The target is a RES domain-containing protein from an unclassified Janthinobacterium.

Target sequence: MTPTNSMHSICDFPRQFYHGSSELFTQFEYRRCASNPIFGRGIYLTQEHEVARCYYRPGGAIYRVEVNADPRYTINLETTIADQSDEARLRIQFLLGEAGKQMPPQTTKAWDALNSVLDVMTLNQRNFRLGALGVWMIYGHMPASCHSGRCDNGVHYVLLRESTVSSLAPINI

Starting minibinder: MYFLDFLLDMFIEYAESLKEEMDPKEFKKYLKKFYKYMVKYIKKHGGEYADEVVKKLEKIYKRFI

A model of the two together, with the target as the first chain:
């Protein structure tokens, strides 16, 4: 499938998502969230119900999740530093600066820029630091080398700040 | 200007987040690294306002350590 969301404008940024879980809860807690070796710890959201079902288990739920978040404070992992908002670029710069890294050329993909800190911190630490800097979400498709089936389809939206969630409701499976 | 005040707000929010998650020694170590980088950034990009903003940032930083 050709990517249809390589970059979101402010007006087009999604506000409604699905989240599949093995647990019942009434609010997200970032520290309890899943991690994976590709994107790290965060609240994993998708626009595809079938993808959310991959994380569902009996005893849990699939949730409809609404966010009230300013897209300028998100990072599109698949596009370059130049393609990010001024607000996002500043946060990338400060993450790298704290890690002792120079800002790479503006034509560098955000994915590669953010991964440059991983020799001095873990993915989970990087994600926590981004959240603390004000980045609410990072997003992108699973890299082709890591894509293993339907559960990896579509854009993976990794929410870094639970305070951006405006609605969380279980839905029929 | 407005975006320089924005940096001070970003520093405060970052410091509060780190303080909640780290023991005091780790917190002070990492906040110092971030503080030093932000001072460097303000001096490079702050123009005529750099000295004023750095003074404000120093006062804020000392409240956390």

All structures and binding outcomes here are computer predictions, not measurements.

What happens when the binder takes M10R+M38L, one substitution in its first helix and one in its second?

Result: The pair is predicted to be severely damaging. Both methionines lie against the target's F94, whereas the variant cannot be placed on the target with confidence. A charged arginine probably suits that aromatic surface poorly, though the branched leucine may also fit badly. The starting design remains the incumbent, the best so far.

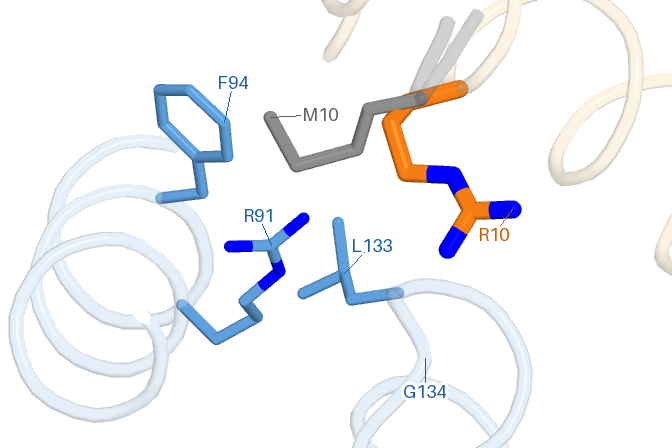
Binder M10R, with the old side chain gray, the new one orange, and target residues R91, F94 and L133 blue. Each close-up shows one of several predicted models, with close polar atoms joined by dashes; only those that persist from model to model count as bonds in the text.

What if two glutamates in the binder's first helix each lose a carbon, through E13D+E21D?

Result: This is expected to reduce affinity, and neither substitution is kept. E13 forms a salt bridge with the target's R161, and E21 with its R31. Both bridges disappear, although D21 still touches target F128. The charges are unchanged, so the likely problem is reach.

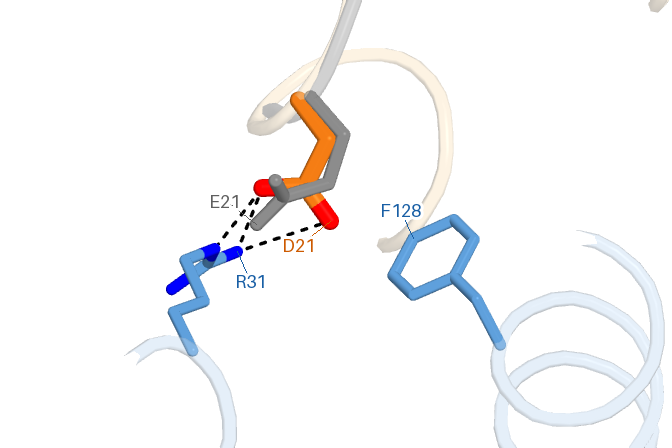
Binder E21D beside target R31 and F128.

How does the design respond to F6R, which trades an aromatic ring in the first helix for a positive charge?

Result: F6R is predicted to be advantageous and enters the incumbent. The phenylalanine rests on the target's Y73, L90 and R91; the arginine instead forms a salt bridge with target E87, while binder M10 gains contact with target L133. This partly charged patch seems to reward charge pairing more than it does the ring's packing.

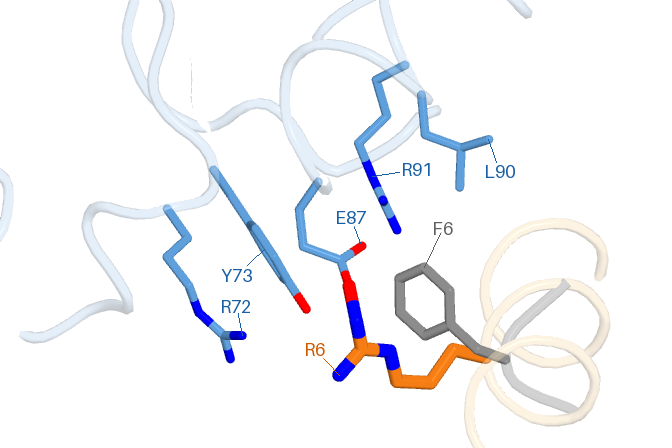
Binder F6R among target R72, Y73, E87, L90 and R91.

What follows from E13I+Y30F, which removes a polar group from each of the two helices?

Result: A large drop in affinity is expected, so the incumbent stands. Binder E13 only grazes target A132 and R161 at this stage, and binder Y30 leans on target R129. The variant has no reliable bound arrangement, leaving it unclear whether the lost carboxylate or the lost hydroxyl matters more.

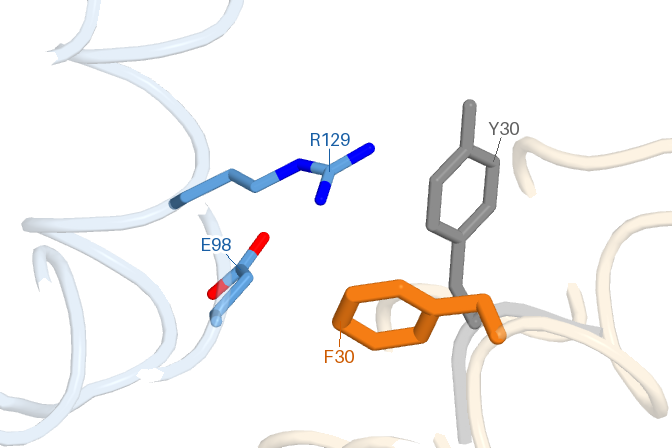
Binder Y30F near target E98 and R129.

And what of L4W, a bulkier side chain near the start of the first helix?

Result: It is predicted to be damaging and is set aside. Neither leucine nor tryptophan keeps a steady hold on the target. Elsewhere, binder R6 gains a hydrogen bond to target Y73, and binder Y14 stops packing against target E98. Any effect appears indirect, and these shifts do not clearly explain it.

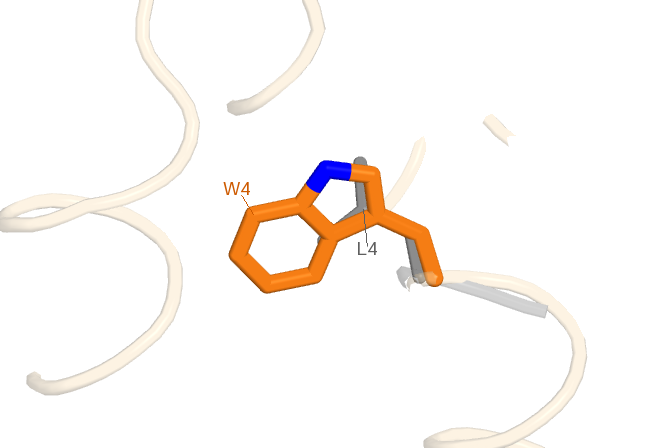
Binder L4W, with no target residue near enough to draw.

Suppose the binder takes E21Q+M38L, removing a charge and replacing a methionine. What then?

Result: Predicted affinity is sharply reduced, and the pair is dropped. In the incumbent, E21 pairs with target R31 and touches target F128, while M38 meets target F94. The variant finds no dependable placement. Glutamine cannot make the salt bridge, but M38L also features in the first round's loss, so either could be responsible.

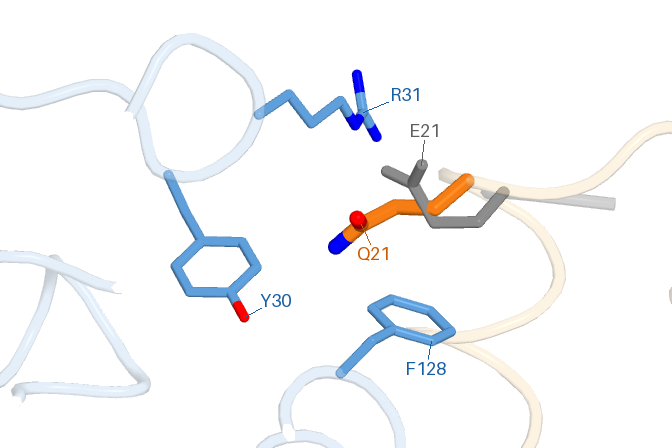
Binder E21Q with the target's Y30, R31 and F128.

Where does S17A+Y30E lead, with a smaller side chain in the first helix and an acid in the second?

Result: The pair is expected to enhance affinity, and both substitutions are carried forward. A17 sits against target A132 just as serine does. E30 turns simple packing on target R129 into a salt bridge, despite lying near the target's negative E98. Binder Y14 leaves E98 to hydrogen-bond with R129, and the backbone of binder F34 gains a hydrogen bond to E98. The new bridge plausibly helps, as may alanine's preference for helices.

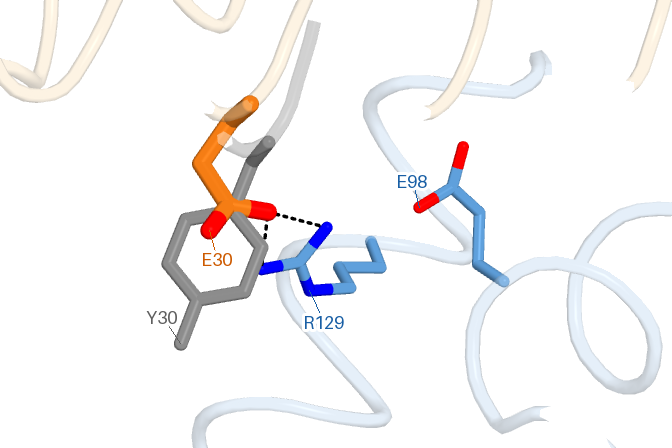
Binder Y30E beside target E98 and R129.

What do two tryptophans in the first helix, M10W+Y14W, do to this design?

Result: They are predicted to be highly damaging and are not adopted. M10 nestles against target R91, F94 and L133, while Y14 bonds to target R129 and covers A132 and L133. With both enlarged, no convincing complex emerges. Two bulky rings a turn apart may crowd the middle of the interface.

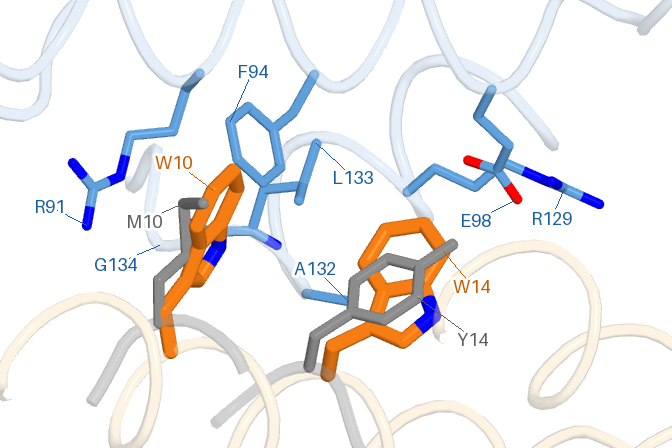
Binder M10W+Y14W facing target R91, F94, E98, R129, A132 and L133.

How does E30D+Y37W fare, shortening an acid and enlarging a ring in the second helix?

Result: It is expected to reduce affinity greatly, leaving the incumbent in place. D30 retains the bridge to target R129, and W37 keeps the tyrosine's contacts with target F94 and G97 while adding Q93. The bond from binder F34's backbone to target E98 is lost. That hints at a displaced helix, but the contacts hardly account for so large a fall.

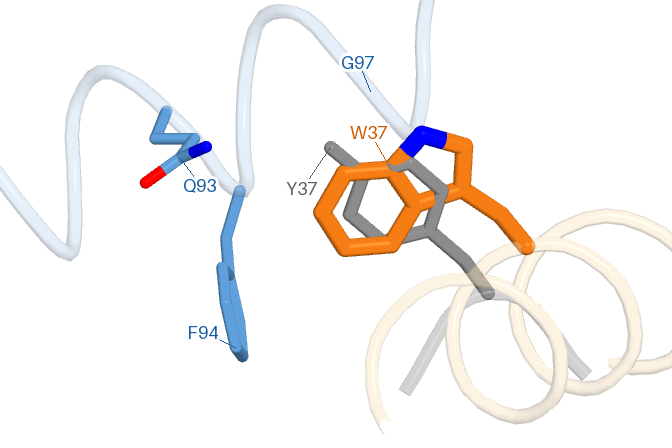
Binder Y37W against target Q93, F94 and G97.

What if R6E+L7V reverses a charge in the first helix and trims its neighbour?

Result: The pair is predicted to be tolerated, with no clear change, so the incumbent keeps R6 and L7. R6 pairs with target E87 but sits near the target's positive R72. E6 instead bridges to target R91 and hydrogen-bonds to Y73. V7 gives up leucine's contact with target F94 and merely brushes L90, which binder M10 now reaches. Apparently either charge at position 6 can find a partner.

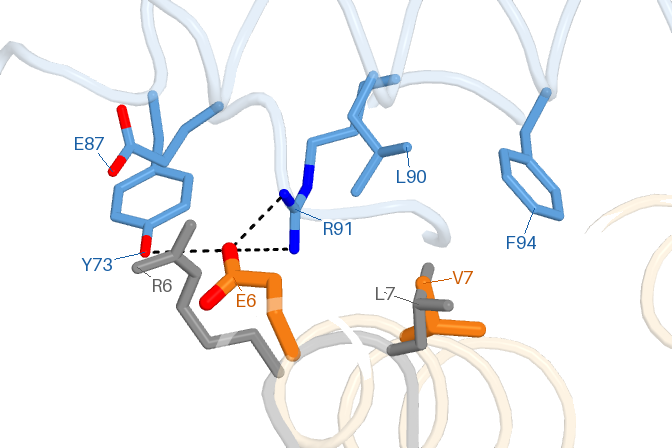
Binder R6E+L7V with target Y73, E87, L90, R91 and F94.

What comes of M10I+Y37Q, a branched side chain in the first helix and an amide in the second?

Result: This combination is predicted to be advantageous and becomes the incumbent. I10 keeps methionine's contacts with target R91 and F94, though not L133. Q37 still lies on target F94 and G97, and adds hydrogen bonds to the F94 backbone and to E98. Binder Y14 also regains its bond to E98. The added polar bonds may explain the gain, although neither substitution is tested alone.

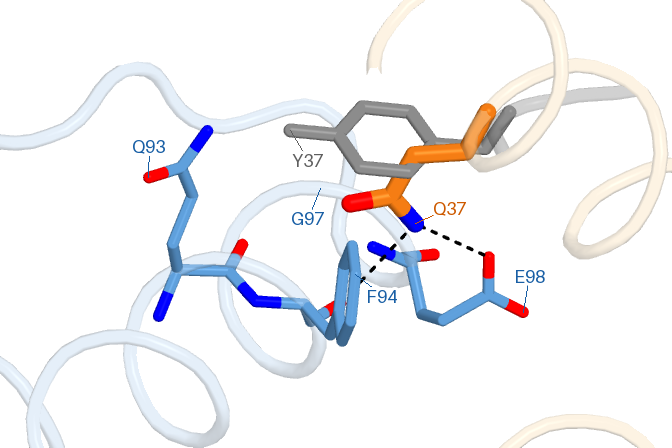
Binder Y37Q alongside target Q93, F94, G97 and E98.

How much difference does E30N+Y41F make, removing a charge and a hydroxyl from the second helix?

Result: Predicted affinity is essentially unchanged, and the incumbent stays. N30 hydrogen-bonds to target R129 in place of the salt bridge, perhaps offsetting weaker attraction by escaping repulsion from target E98. F41 covers target L90, Q93 and F94 as tyrosine does. Extra packing by binder L7, Y14 and K33 brings no evident net benefit.

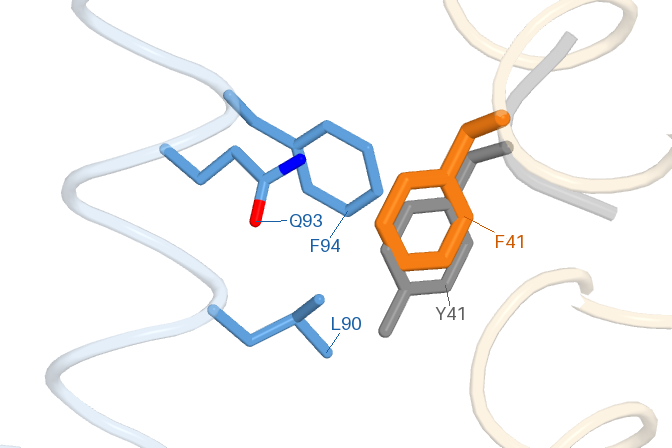
Binder Y41F over target L90, Q93 and F94.

What happens if F3H+Y14M replaces two aromatic residues in the first helix?

Result: The substitutions are predicted to be very damaging and are discarded. Position 3 is marginal either way, skimming target L90 before and E87 after. M14 keeps only target L133, losing tyrosine's contact with A132 and its hydrogen bonds to E98 and R129. Binder Q37 also loses its bond to the target's F94 backbone. The missing tyrosine is the likelier cause.

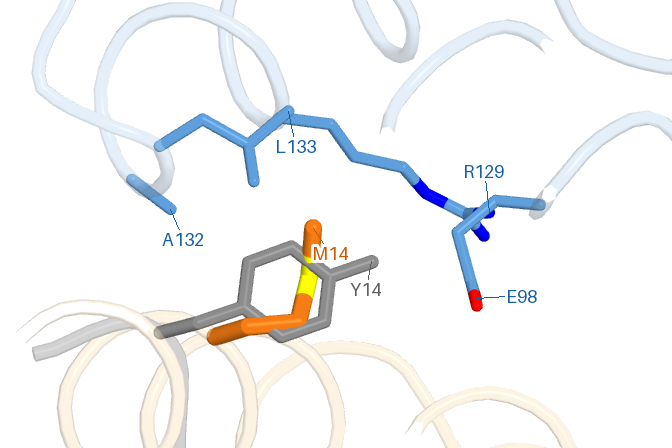
Binder Y14M among target E98, R129, A132 and L133.

And if the binder's tyrosines at 14 and 41 change together, as Y14I+Y41F?

Result: A steep reduction in affinity is expected, and the incumbent holds. The variant cannot be confidently positioned, so its contacts are unknown. Because Y41F is tolerated alongside E30N, suspicion falls on isoleucine, which has neither a ring to spread over target A132 and L133 nor a hydroxyl for E98 and R129.

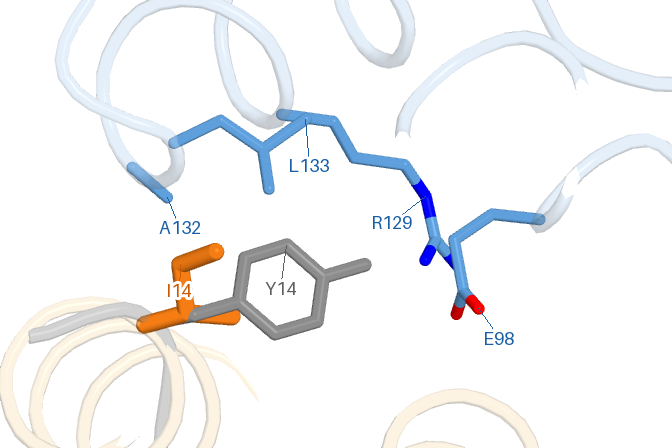
Binder Y14I laid onto the earlier design's pose, near target E98, R129, A132 and L133.

What is the effect of E21P+F34N, with proline in the first helix and asparagine in the second?

Result: This round is predicted to be severely damaging, and nothing is retained. E21 engages target R31 and F128, and F34 fits against target F94, E98 and L133; no trustworthy complex is modelled without them. Proline removes a charge and may distort the helix, while asparagine probably covers a hydrophobic patch poorly.

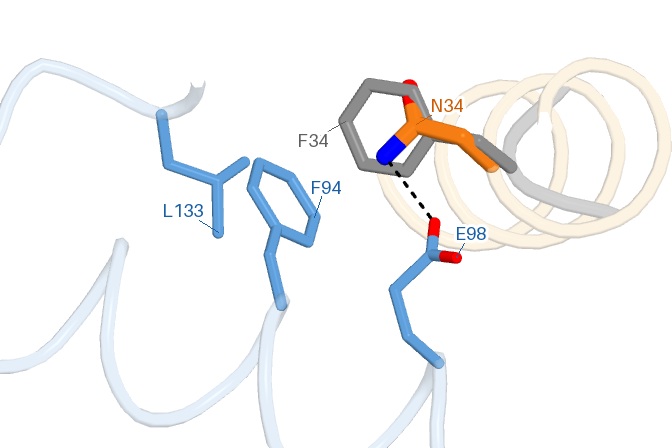
Binder F34N facing target F94, E98 and L133.

How does the interface take L7F+A17W, two larger side chains along the first helix?

Result: Together they are expected to reduce affinity substantially and are rejected. Position 7 moves from target F94 to L90. W17 keeps alanine's contacts with target F128 and A132 and extends to G131 and R161. The contacts alone do not explain the loss, though a small residue at 17 may let the helix sit closer.

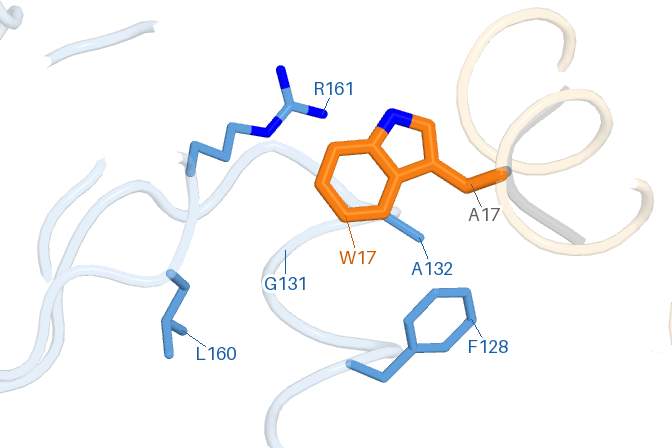
Binder A17W with target F128, G131, A132 and R161.

What about E21S+Q37R, which takes an acid from the first helix and adds a base to the second?

Result: The prediction is strongly damaging, so the incumbent is unchanged. S21 still touches target F128 but loses the R31 bridge. R37 forms a salt bridge with target E98, and its backbone partner shifts from target F94 to G97. Positions 10 and 37 both lose contact with F94, and binder A17 parts from F128. The new bridge seems too little compensation.

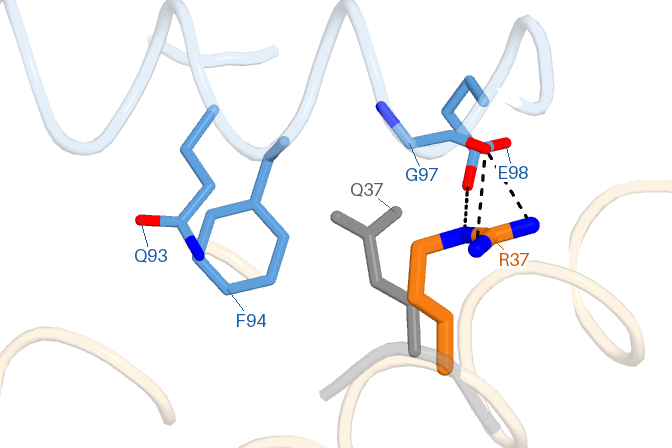
Binder Q37R near target Q93, F94, G97 and E98.

What does E20N do, turning an acid in the first helix into a shorter amide?

Result: It is predicted to be tolerated, without a gain that would displace the incumbent. E20 only skirts target R31, and N20 makes no lasting contact. Unlike its neighbour E21, this position appears peripheral.

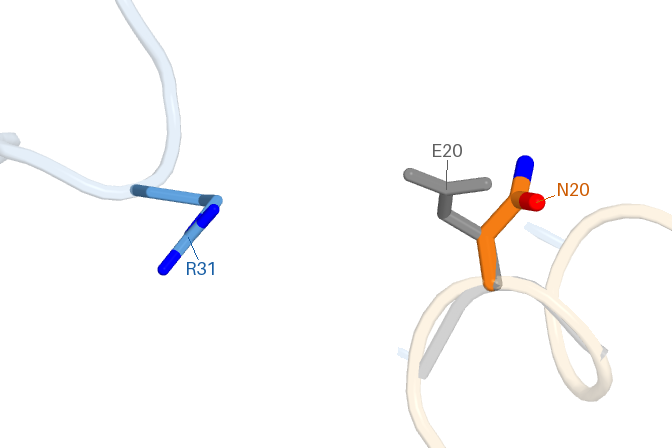
Binder E20N beside target R31.

How does the second helix fare with E30A+Y41R, losing an acid and exchanging a ring for a base?

Result: The pair is expected to reduce affinity and is not kept. A30 loses the bridge to target R129. R41 still lies along target L90 and F94 and hydrogen-bonds to Q93. Binder L7, I10 and Y14 gain packing, but A17 leaves target F128 and Q37 loses its bond to the F94 backbone. Those losses presumably outweigh the gains.

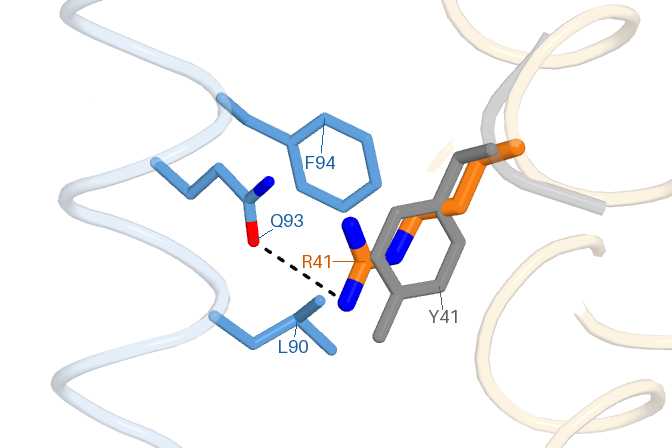
Binder Y41R against target L90, Q93 and F94.

The best design overall carries F6R+M10I+S17A+Y30E+Y37Q and is expected to have greatly enhanced affinity relative to the start.

Final sequence: MYFLDRLLDIFIEYAEALKEEMDPKEFKKELKKFYKQMVKYIKKHGGEYADEVVKKLEKIYKRFI

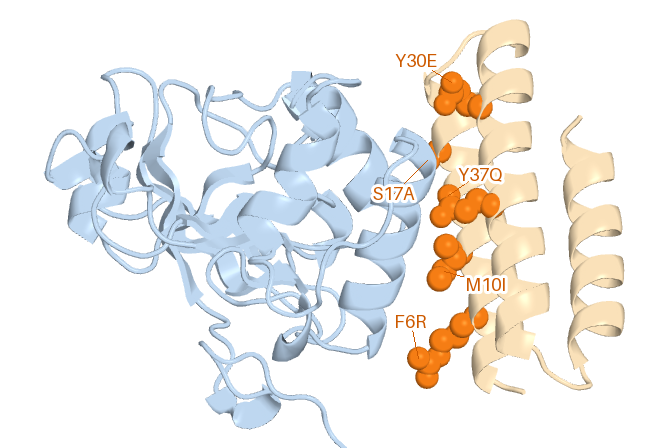
The final complex, with the target pale blue, the binder pale orange, and side chains that differ from the start as orange spheres.

What, then, does this target want from a binder? The predictions favor hydrophobic cover around target F94, supplied by binder L7, I10, F34, M38 and an aromatic ring at 41. They favor tyrosine at 14, with its ring on target A132 and L133 and its hydrogen bonds to E98 and R129. Glutamine at 37 combines packing with polar bonds, while a small A17 joins L18 against target F128.

Around this core, the predictions favor charged side chains long enough to reach their partners: binder E13 to target R161, E21 to R31, E30 to R129, and R6 to E87. Glutamate at 6 and asparagine at 30 are tolerated in the pairs tried.

They disfavor shortening the bridging glutamates, replacing Y14, putting tryptophan or arginine at 10 or 37, putting tryptophan at 17, and making 34 polar. These warnings come from paired substitutions, so each marks a risk whose individual cost remains uncertain.